# Mutating a minibinder against D-alanine--D-alanine ligase

The binder covers a largely helical surface of D-alanine--D-alanine ligase from Bacteroidota, where alanine, leucine, methionine and aromatic side chains lie among charged patches. It has 93 residues and makes most of its contacts through its second and third helices.

Target sequence: MALTRTWTNNAAQTVFSIDCMNIALVYGGNSSEREISVLSGKNISTHLLAADRNVFEIDIFGTRWELVAVNGQDVPPAQVDKNGFTVTWQGEGISFDVVVLMIHGTPGEDGLLIAYLEMLGIPHTGCPARTALLAFDKLACKAYLRGNGIKMAREFRVTRQTMAGPWQQQAARVLGPMPWFVKPVAAGSSYGVSRVSEPSQLLPAVEYAMKEDHVVMIEEFIQGIEVTNGIMKTAEKEFILPVTEIIPGNGCEFFDYKAKYQGVSMEITPARITPRMTHLVQQTTSRIYDNLMCRGIVRVDYILRGEDLYFLEINTLPGMTQKSLVPQEILSAGMTLRGFLDQLICSAIDEYQRV

Starting binder: MDILNIENFEKNSDEDLFELYYVSRYVFKRFEKKLKQFIKEYNLSEKEEQAFDTVKEYYKEEIDELYNYLIDKAKRGTKNGRSSRFYRFLRRI

Backbone model:
């Protein structure tokens, strides 16, 4: 495969070499997902290191954009020049050949930083800005995918304006009987999410979700097996990963932050479903990826009820911590994370040149 | 058509397409607001601000293609002697 391209340079330099490819590994953000993003970044950093390239770790926290490590070694924080997305390192002005994005949620997954990078003409590993914007808004994403024949739970939109009227009765007419899930429309997986089984729980759940986004949706509950599927397509190869089955931990009734990242839930890769259902999940994931014009690494979450597959959400910058679902699926497919990341980086550079 | 995939529009109900149009406009307006905040926060020049216009124009073109499809469909329905739900929707806006 063309990914055997060497990144060596001809200069006899120290650890940092001016003639090597410069990769910016960008993580952080200022959403509820910051901690997971930092963990993803640190995990990815250890797998990106090679003698023939430079890796610059950039921590973005609100208005502070700081270089914090070079080639795996922590450095005193230095400011990023936001006019060009450049840094000064050892007296040299550094521009980046590619940005590896690990900011889950805002401003990465919601498309803002992506739009900024595309404006500057810097290749990146995320979806196009237009795709990220559409996919991150759960209502917009569901509306788009429903128009493409994807099955999903019914939903009811709530805002402060909605709450001035008989919104609880309206929700019941749309959704039927509880239980329901209350979710912020534009926020990370499991953040601000509540399961509601009794009417008295509804208002507190909506207010909890509103801490993450002023627009909230209430979804009907679909009983079934939660499965998830990672995917990446390049011009040369499609990586439709093994399906993972999510088993909620003791006392949990849905996958949440604690269950996902602290080892409370069980994940089984490959999922214990029939080959036919595995194929259905993978085909659906591939179709969603193409329909939304995704790029890079994406994860799609579902409920499988019998032979019916229900879309839950898409993650266009999924968690990439050591315990995250996509790295486990990569290993199950017989790949290394490094090999997968090399293909991601090469694809990002190639896509930019094709434009 | 990158985001809206016009070829799939004919396979969908009018109600689903109206919802998609409305939601897409809403998302675009949220993006414009956030982008203005981003530009101000970083004190970008007018030239740098104009570079973002390409991204905005591209997204707007996708929404306009869906709008034009819906208008054309409504005109065919009006010629057949029925008022389009889409025309009534547009009059409310």
């Amino acid at each position: 495969m063309a990914l055997t391209r060497t990144w060596t340079n001809n200069a006899a330099q120290t650890v940092f070499s001016i003639d090597c490819m410069n990769i910016a590994l960008v993580y952080g953000g200022n959403s509820s997902e910051r901690e997971i993003s930092v963990l993803s970044g640190k995990n990815i950093s250890t797998h990106l290191l090679a003698a023939d390239r430079n890796v610059f770790e950039i921590d973005i926290f609100g208005t502070r954009w700081e270089l914090v490590a070079v080639n795996g070694q922590d450095v005193p924080p230095a400011q990023v020049d936001k006019n060009g997305f450049t840094v000064t390192w050892q007296g040299e002005g550094i521009s980046f050949d590619v940005v590896v994005l690990m900011i889950h949620g805002t401003p990465g997954e919601d498309g803002l930083l992506i739009a900024y990078l595309e404006m500057l003409g810097i290749p990146h590993t995320g979806c196009p800005a237009r795709t990220a914007l559409l996919a991150f808004d759960k209502l917009a994403c569901k509306a788009y995918l429903r128009g493409n024949g994807i099955k999903m739970a019914r939903e009811f939109r709530v805002t402060r304006q909605t709450m001035a009227g008989p919104w609880q009765q309206q929700a019941a007419r749309v959704l039927g009987p509880m239980p329901w899930f209350v979710k912020p429309v534009a926020a990370g997986s499991s953040y601000g999410v509540s399961r509601v089984s009794e009417p008295s729980q509804l208002l507190p759940a909506v207010e909890y979700a509103m801490k993450e986004d002023h627009v909230v949706m209430i979804e009907e509950f679909i009983q079934g097996i939660e499965v998830t599927n990672g995917i990446m397509k390049t011009a040369e190869k499609e990586f439709i990963l093994p399906v993972t089955e999510i088993i909620p931990g003791n006392g949990c009734e849905f996958f949440d932050y604690k269950a996902k990242y602290q080892g409370v839930s069980m994940e089984i890769t490959p999922a214990r479903i029939t080959p036919r259902m595995t194929h259905l999940v993978q085909q659906t994931t591939s179709r969603i990826y193409d329909n939304l014009m995704c790029r890079g690494i994406v994860r799609v979450d579902y409920i499988l009820r019998g032979e019916d597959l229900y879309f839950l959400e898409i993650n266009t910058l999924p968690g990439m911590t050591q315990k995250s679902l996509v790295p486990q699926e990569i290993l199950s497919a017989g790949m290394t994370l490094r090999g997968f990341l090399d293909q991601l980086i090469c694809s990002a550079i190639d896509e930019y040149q094709r434009v | 058509m990158d985001i809206l995939n016009i070829e799939n529009f004919e396979k969908n109900s009018d109600e689903d397409l109206f919802e998609l149009y409305y939601v897409s406009r809403y998302v675009f307006k949220r993006f414009e607001k956030k982008l203005k905040q981003f530009i101000k926060e970083y004190n970008l020049s007018e030239k740098e601000e104009q570079a973002f216009d390409t991204v905005k124009e591209y997204y707007k073109e996708e929404i306009d293609e869906l709008y034009n499809y819906l208008i054309d469909k409504a005109k065919r329905g009006t010629k057949n002697g029925r008022s389009s739900r889409f025309y009534r929707f547009l009059r409310r806006i």

All structures and outcomes here come from computation, and no affinity has been measured. Each mutant is made from the best design so far, the incumbent, and compared with it.

## 1. N12M

What happens when binder loop residue N12, which touches the target's G147 and hydrogen bonds to its backbone, becomes methionine?

The modelled interaction gets stronger, and N12M is carried forward. M12 stays against G147 without the hydrogen bond, while binder N8 and Y26 gain bonds to target Y144 and H214, respectively. The benefit may therefore come partly from neighbouring contacts settling differently.

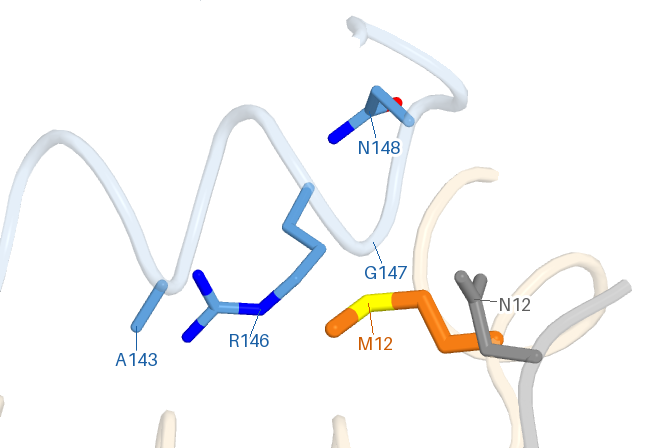
N12M beside target A143, R146, G147 and N148, with the old side chain gray, the new one orange and target residues blue. Only one of the repeated predictions is pictured each time, with dashes for its possible hydrogen bonds; the description keeps to bonds found in a majority of the models.

## 2. L20H+E41R

In helix 2, L20 rests on target A143 and Y144, while E41 only grazes G62 and T63. How does L20H+E41R fare?

The calculation strongly disfavors it, and the incumbent stays. No reliable binding arrangement emerges. Putting polar histidine into a hydrophobic contact is a plausible cause, though neither mutation is tested alone.

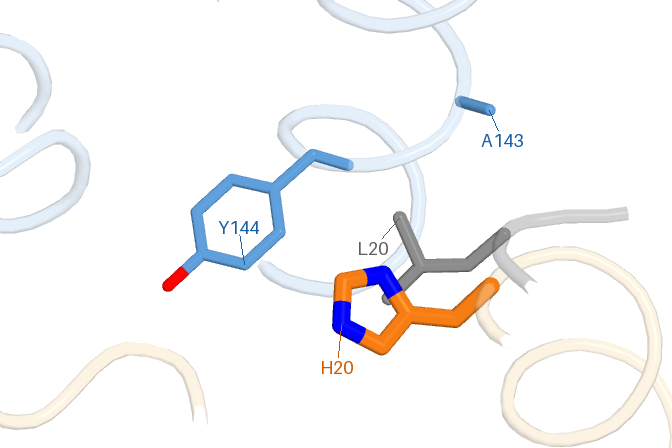
L20H with target A143 and Y144.

## 3. E62K

E62, in helix 3, forms a salt bridge with target R130. What does reversing its charge do?

The prediction hardly moves, so the incumbent remains. K62 finds no steady partner, and binder F31 loses contact with target A115. The salt bridge apparently adds little, as is common for charge pairs that must compete with water.

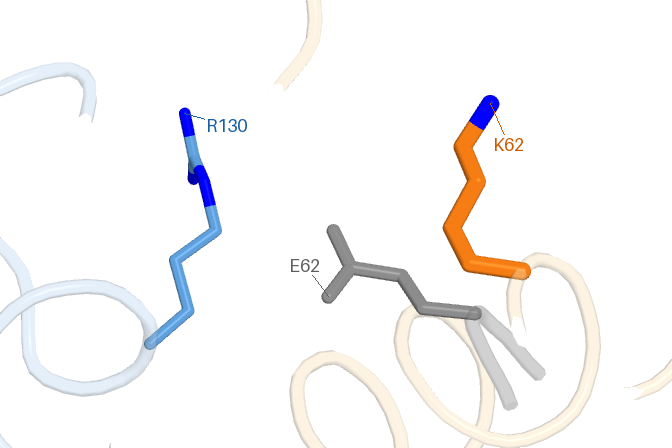
E62K with target R130.

## 4. I3Q+A51K

Binder loop residue I3 touches target L134, Y144, L292 and M293, and its backbone hydrogen bonds to Y144. A51, in helix 3, meets target M119. What follows from I3Q+A51K?

The modelled interaction is about as strong as before, and neither mutation is kept. Q3 only brushes M293, K51 still meets M119, and the hydrogen bonds gained with N12M disappear. The contacts do not explain why these losses cost so little.

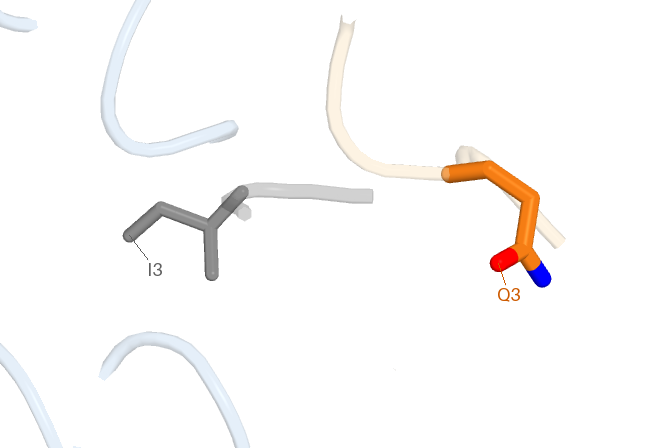
I3Q, with the old binder laid onto the new pose and no target residue close enough to draw.

## 5. K34V

K34, in helix 2, lies against target L112. What if it becomes valine?

This is expected to hurt badly, and the mutant is set aside. The binder can no longer be placed with confidence. Short, branched valine may lack lysine's reach or suit the helix less well, but the L112 contact alone hardly explains so large an effect.

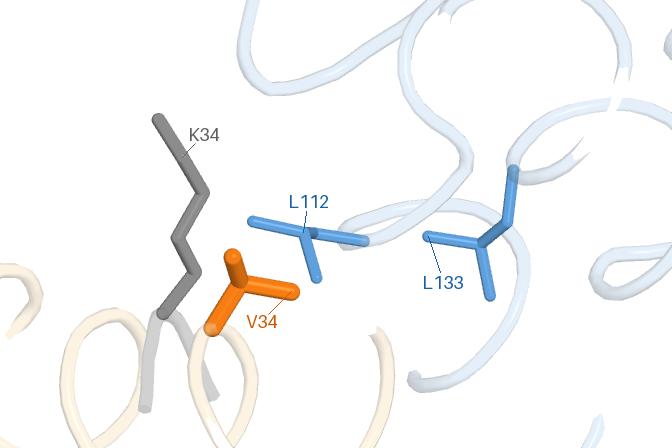
K34V with target L112 and L133.

## 6. Y22L+Y26F

In helix 2, Y22 skims target R157, while Y26 contacts V215 and hydrogen bonds to H214. How does the calculation treat Y22L+Y26F?

It shows no real preference, so both tyrosines stay. L22 has no lasting contact, whereas F26 keeps its ring on V215, and other contacts come and go. The Y26 hydroxyl seems dispensable in this combination.

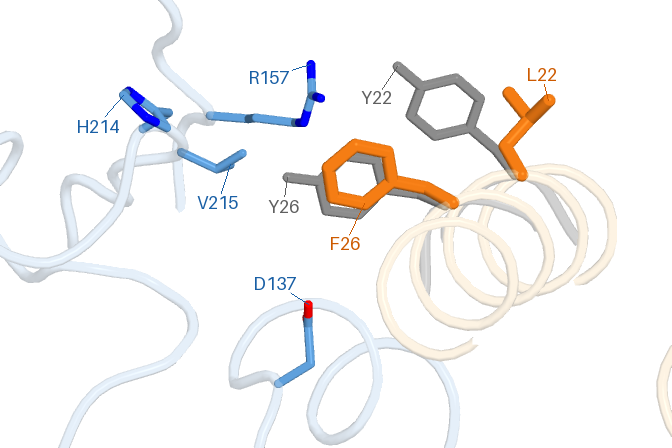
Y22L+Y26F with target D137, R157, H214 and V215.

## 7. E48Q+V55Q

In helix 3, E48 touches target M119 and hydrogen bonds to the backbone of N83, while V55 scarcely reaches A115. What do two glutamines do here?

The calculation favors the pair, and this mutant becomes the incumbent. Q48 keeps M119 and bonds to the backbone of target K82. Q55 settles against A115 and bonds to its backbone. That longer, polar reach could explain the gain, although the two mutations are not separated here.

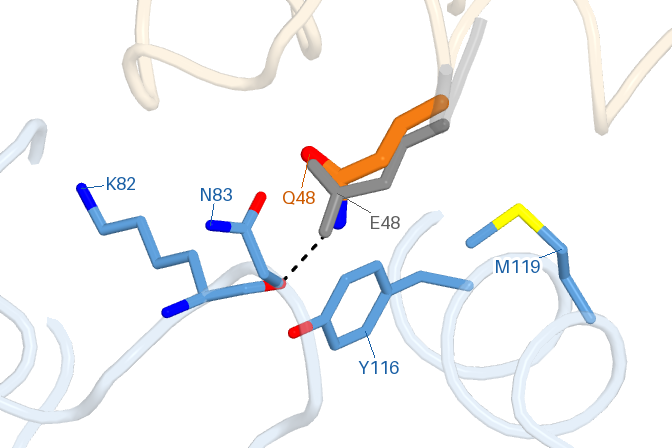
E48Q with target K82, N83, Y116 and M119.

## 8. E19D

E19, in helix 2, sits near target E155, another negative charge. Does shortening it to aspartate matter?

Predicted binding is essentially unchanged, and E19 stays. D19 lightly touches target A143 and R146 and no longer sits close to E155, suggesting that any repulsion there is minor.

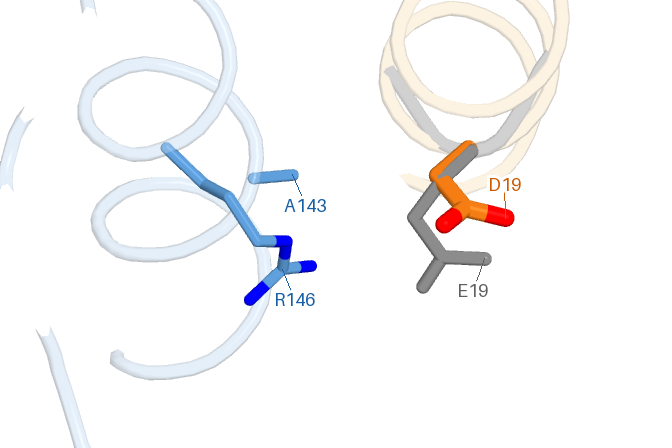
E19D with target A143 and R146.

## 9. L4A+R30D

Binder loop residue L4 leans on target Y144. R30, in helix 2, touches target A186 and forms salt bridges with D137 and D213. What is the effect of L4A+R30D?

The modelled interaction gets much weaker, and both mutations are dropped. A4 has no steady contact, D30 only grazes target H214, and binder I3 loses its backbone bond to Y144. Replacing a positive charge with a negative one beside two aspartates is the likeliest cause, but the loosened loop may contribute.

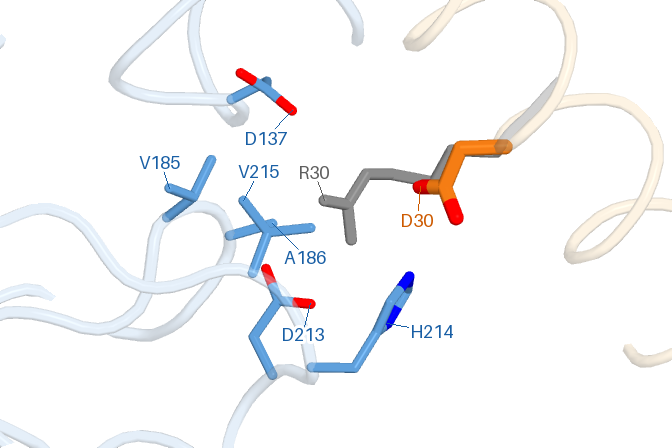
R30D with target D137, V185, A186, D213, H214 and V215.

## 10. D16A+Y59F

D16, in helix 2, touches target G147. Y59, in helix 3, contacts target R130 and L133 and hydrogen bonds to the R130 backbone. Where does D16A+Y59F leave the design?

It comes out level in the calculation and is not adopted. A16 makes only glancing contacts, and F59 touches R130 without the hydrogen bond or the L133 contact. Neither polar group appears essential.

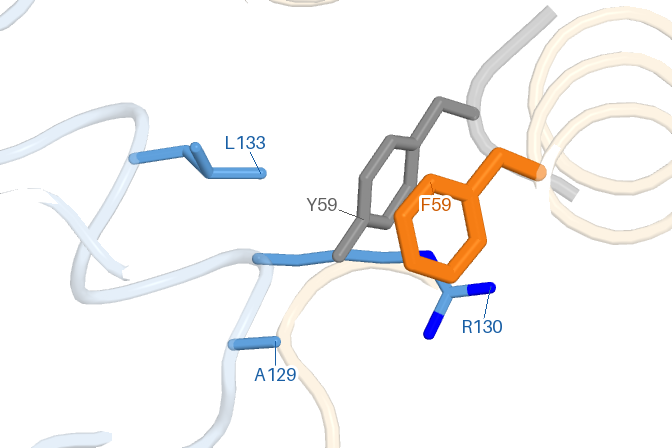
Y59F with target A129, R130 and L133.

## 11. Q55G

Binder Q55 touches target A115 and hydrogen bonds to its backbone. What happens with glycine in its place?

The mutation is expected to hurt, so Q55 remains. G55 makes no steady target contact. This supports a role for glutamine's reach, although glycine may also destabilize helix 3.

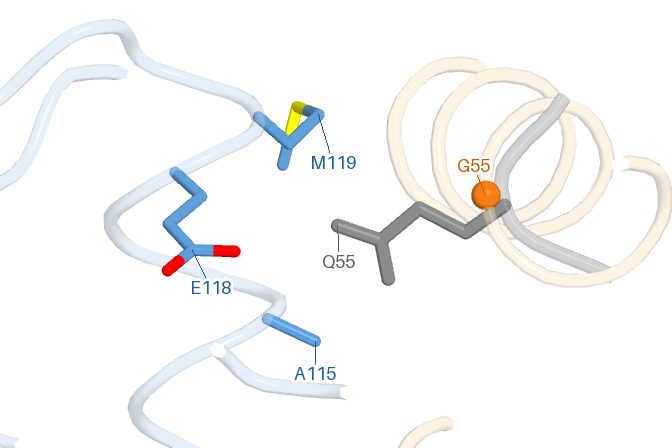
Q55G with target A115, E118 and M119.

## 12. N8T+L35Y

N8, in helix 1, hydrogen bonds to target Y144, and L35, in helix 2, just reaches target L112. How does N8T+L35Y compare?

It is expected neither to help nor to hurt, and the incumbent holds. T8 touches Y144 without the bond, while Y35 spreads across target L112, Y116 and M119. Contacts lost by binder Y42 and F52 may offset the added packing.

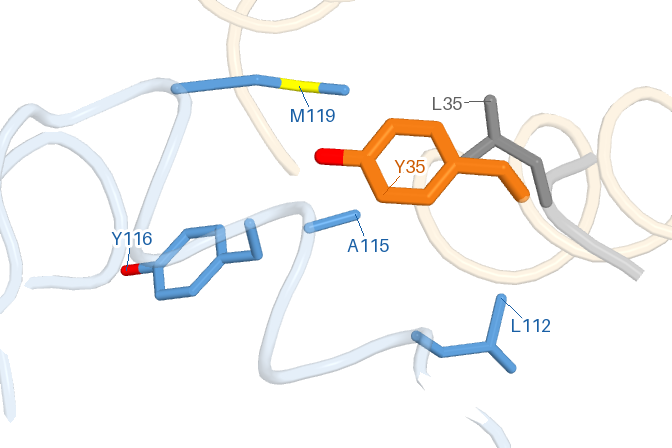
L35Y with target L112, A115, Y116 and M119.

## 13. Y42N

Y42, in helix 2, contacts target I60, G62, W65 and P107, and its backbone hydrogen bonds to K82. What does asparagine do there?

Y42N is favored by the calculation and is kept. N42 lies against W65 and K82 and hydrogen bonds to K82. Binder V23, F31 and L35 gain contacts, while K34 loses target L112 and F38 loses P107. The smaller residue may let helix 2 seat differently along its length.

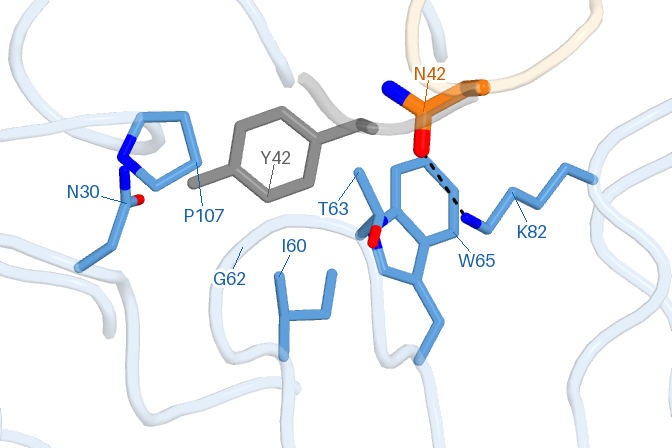
Y42N with target N30, I60, G62, T63, W65, K82 and P107.

## What does this target want from a binder?

The best design carries N12M+Y42N+E48Q+V55Q. Its modelled interaction is much stronger than the starting binder's, and its interface is predicted with confidence.

Final binder: MDILNIENFEKMSDEDLFELYYVSRYVFKRFEKKLKQFIKENNLSEKQEQAFDTQKEYYKEEIDELYNYLIDKAKRGTKNGRSSRFYRFLRRI

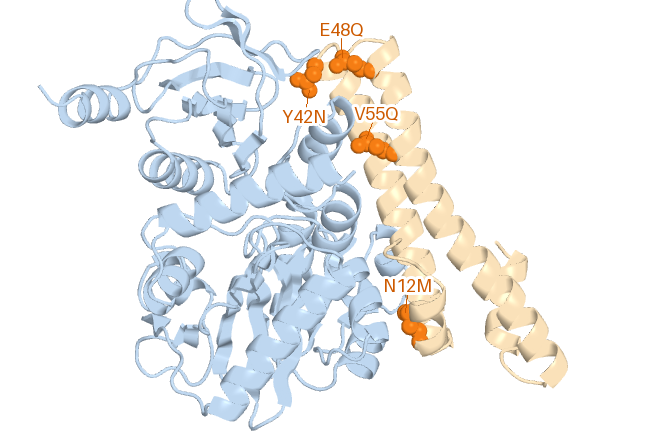
The final complex, with the target pale blue, the binder pale orange and side chains that differ from the start as orange spheres.

The predictions favor a hydrophobic helical face: binder L20 against target A143 and Y144, F31 against A115 and L133, and F38 and F52 around Y116. The three phenylalanines are untested, so their importance is inferred from contacts. They also favor a positive side chain at binder position 30, facing target D137 and D213.

Around that face, the calculation prefers methionine at binder position 12, a small amide at 42 bonding to target K82, and glutamines at 48 and 55 that reach the target backbone. The salt bridge from binder E62 and the hydroxyls of Y26 and Y59 appear optional.

The predictions argue against valine at binder position 34 and glycine at 55. Histidine at 20 and aspartate at 30 also look worth avoiding, though each is tested only alongside another mutation.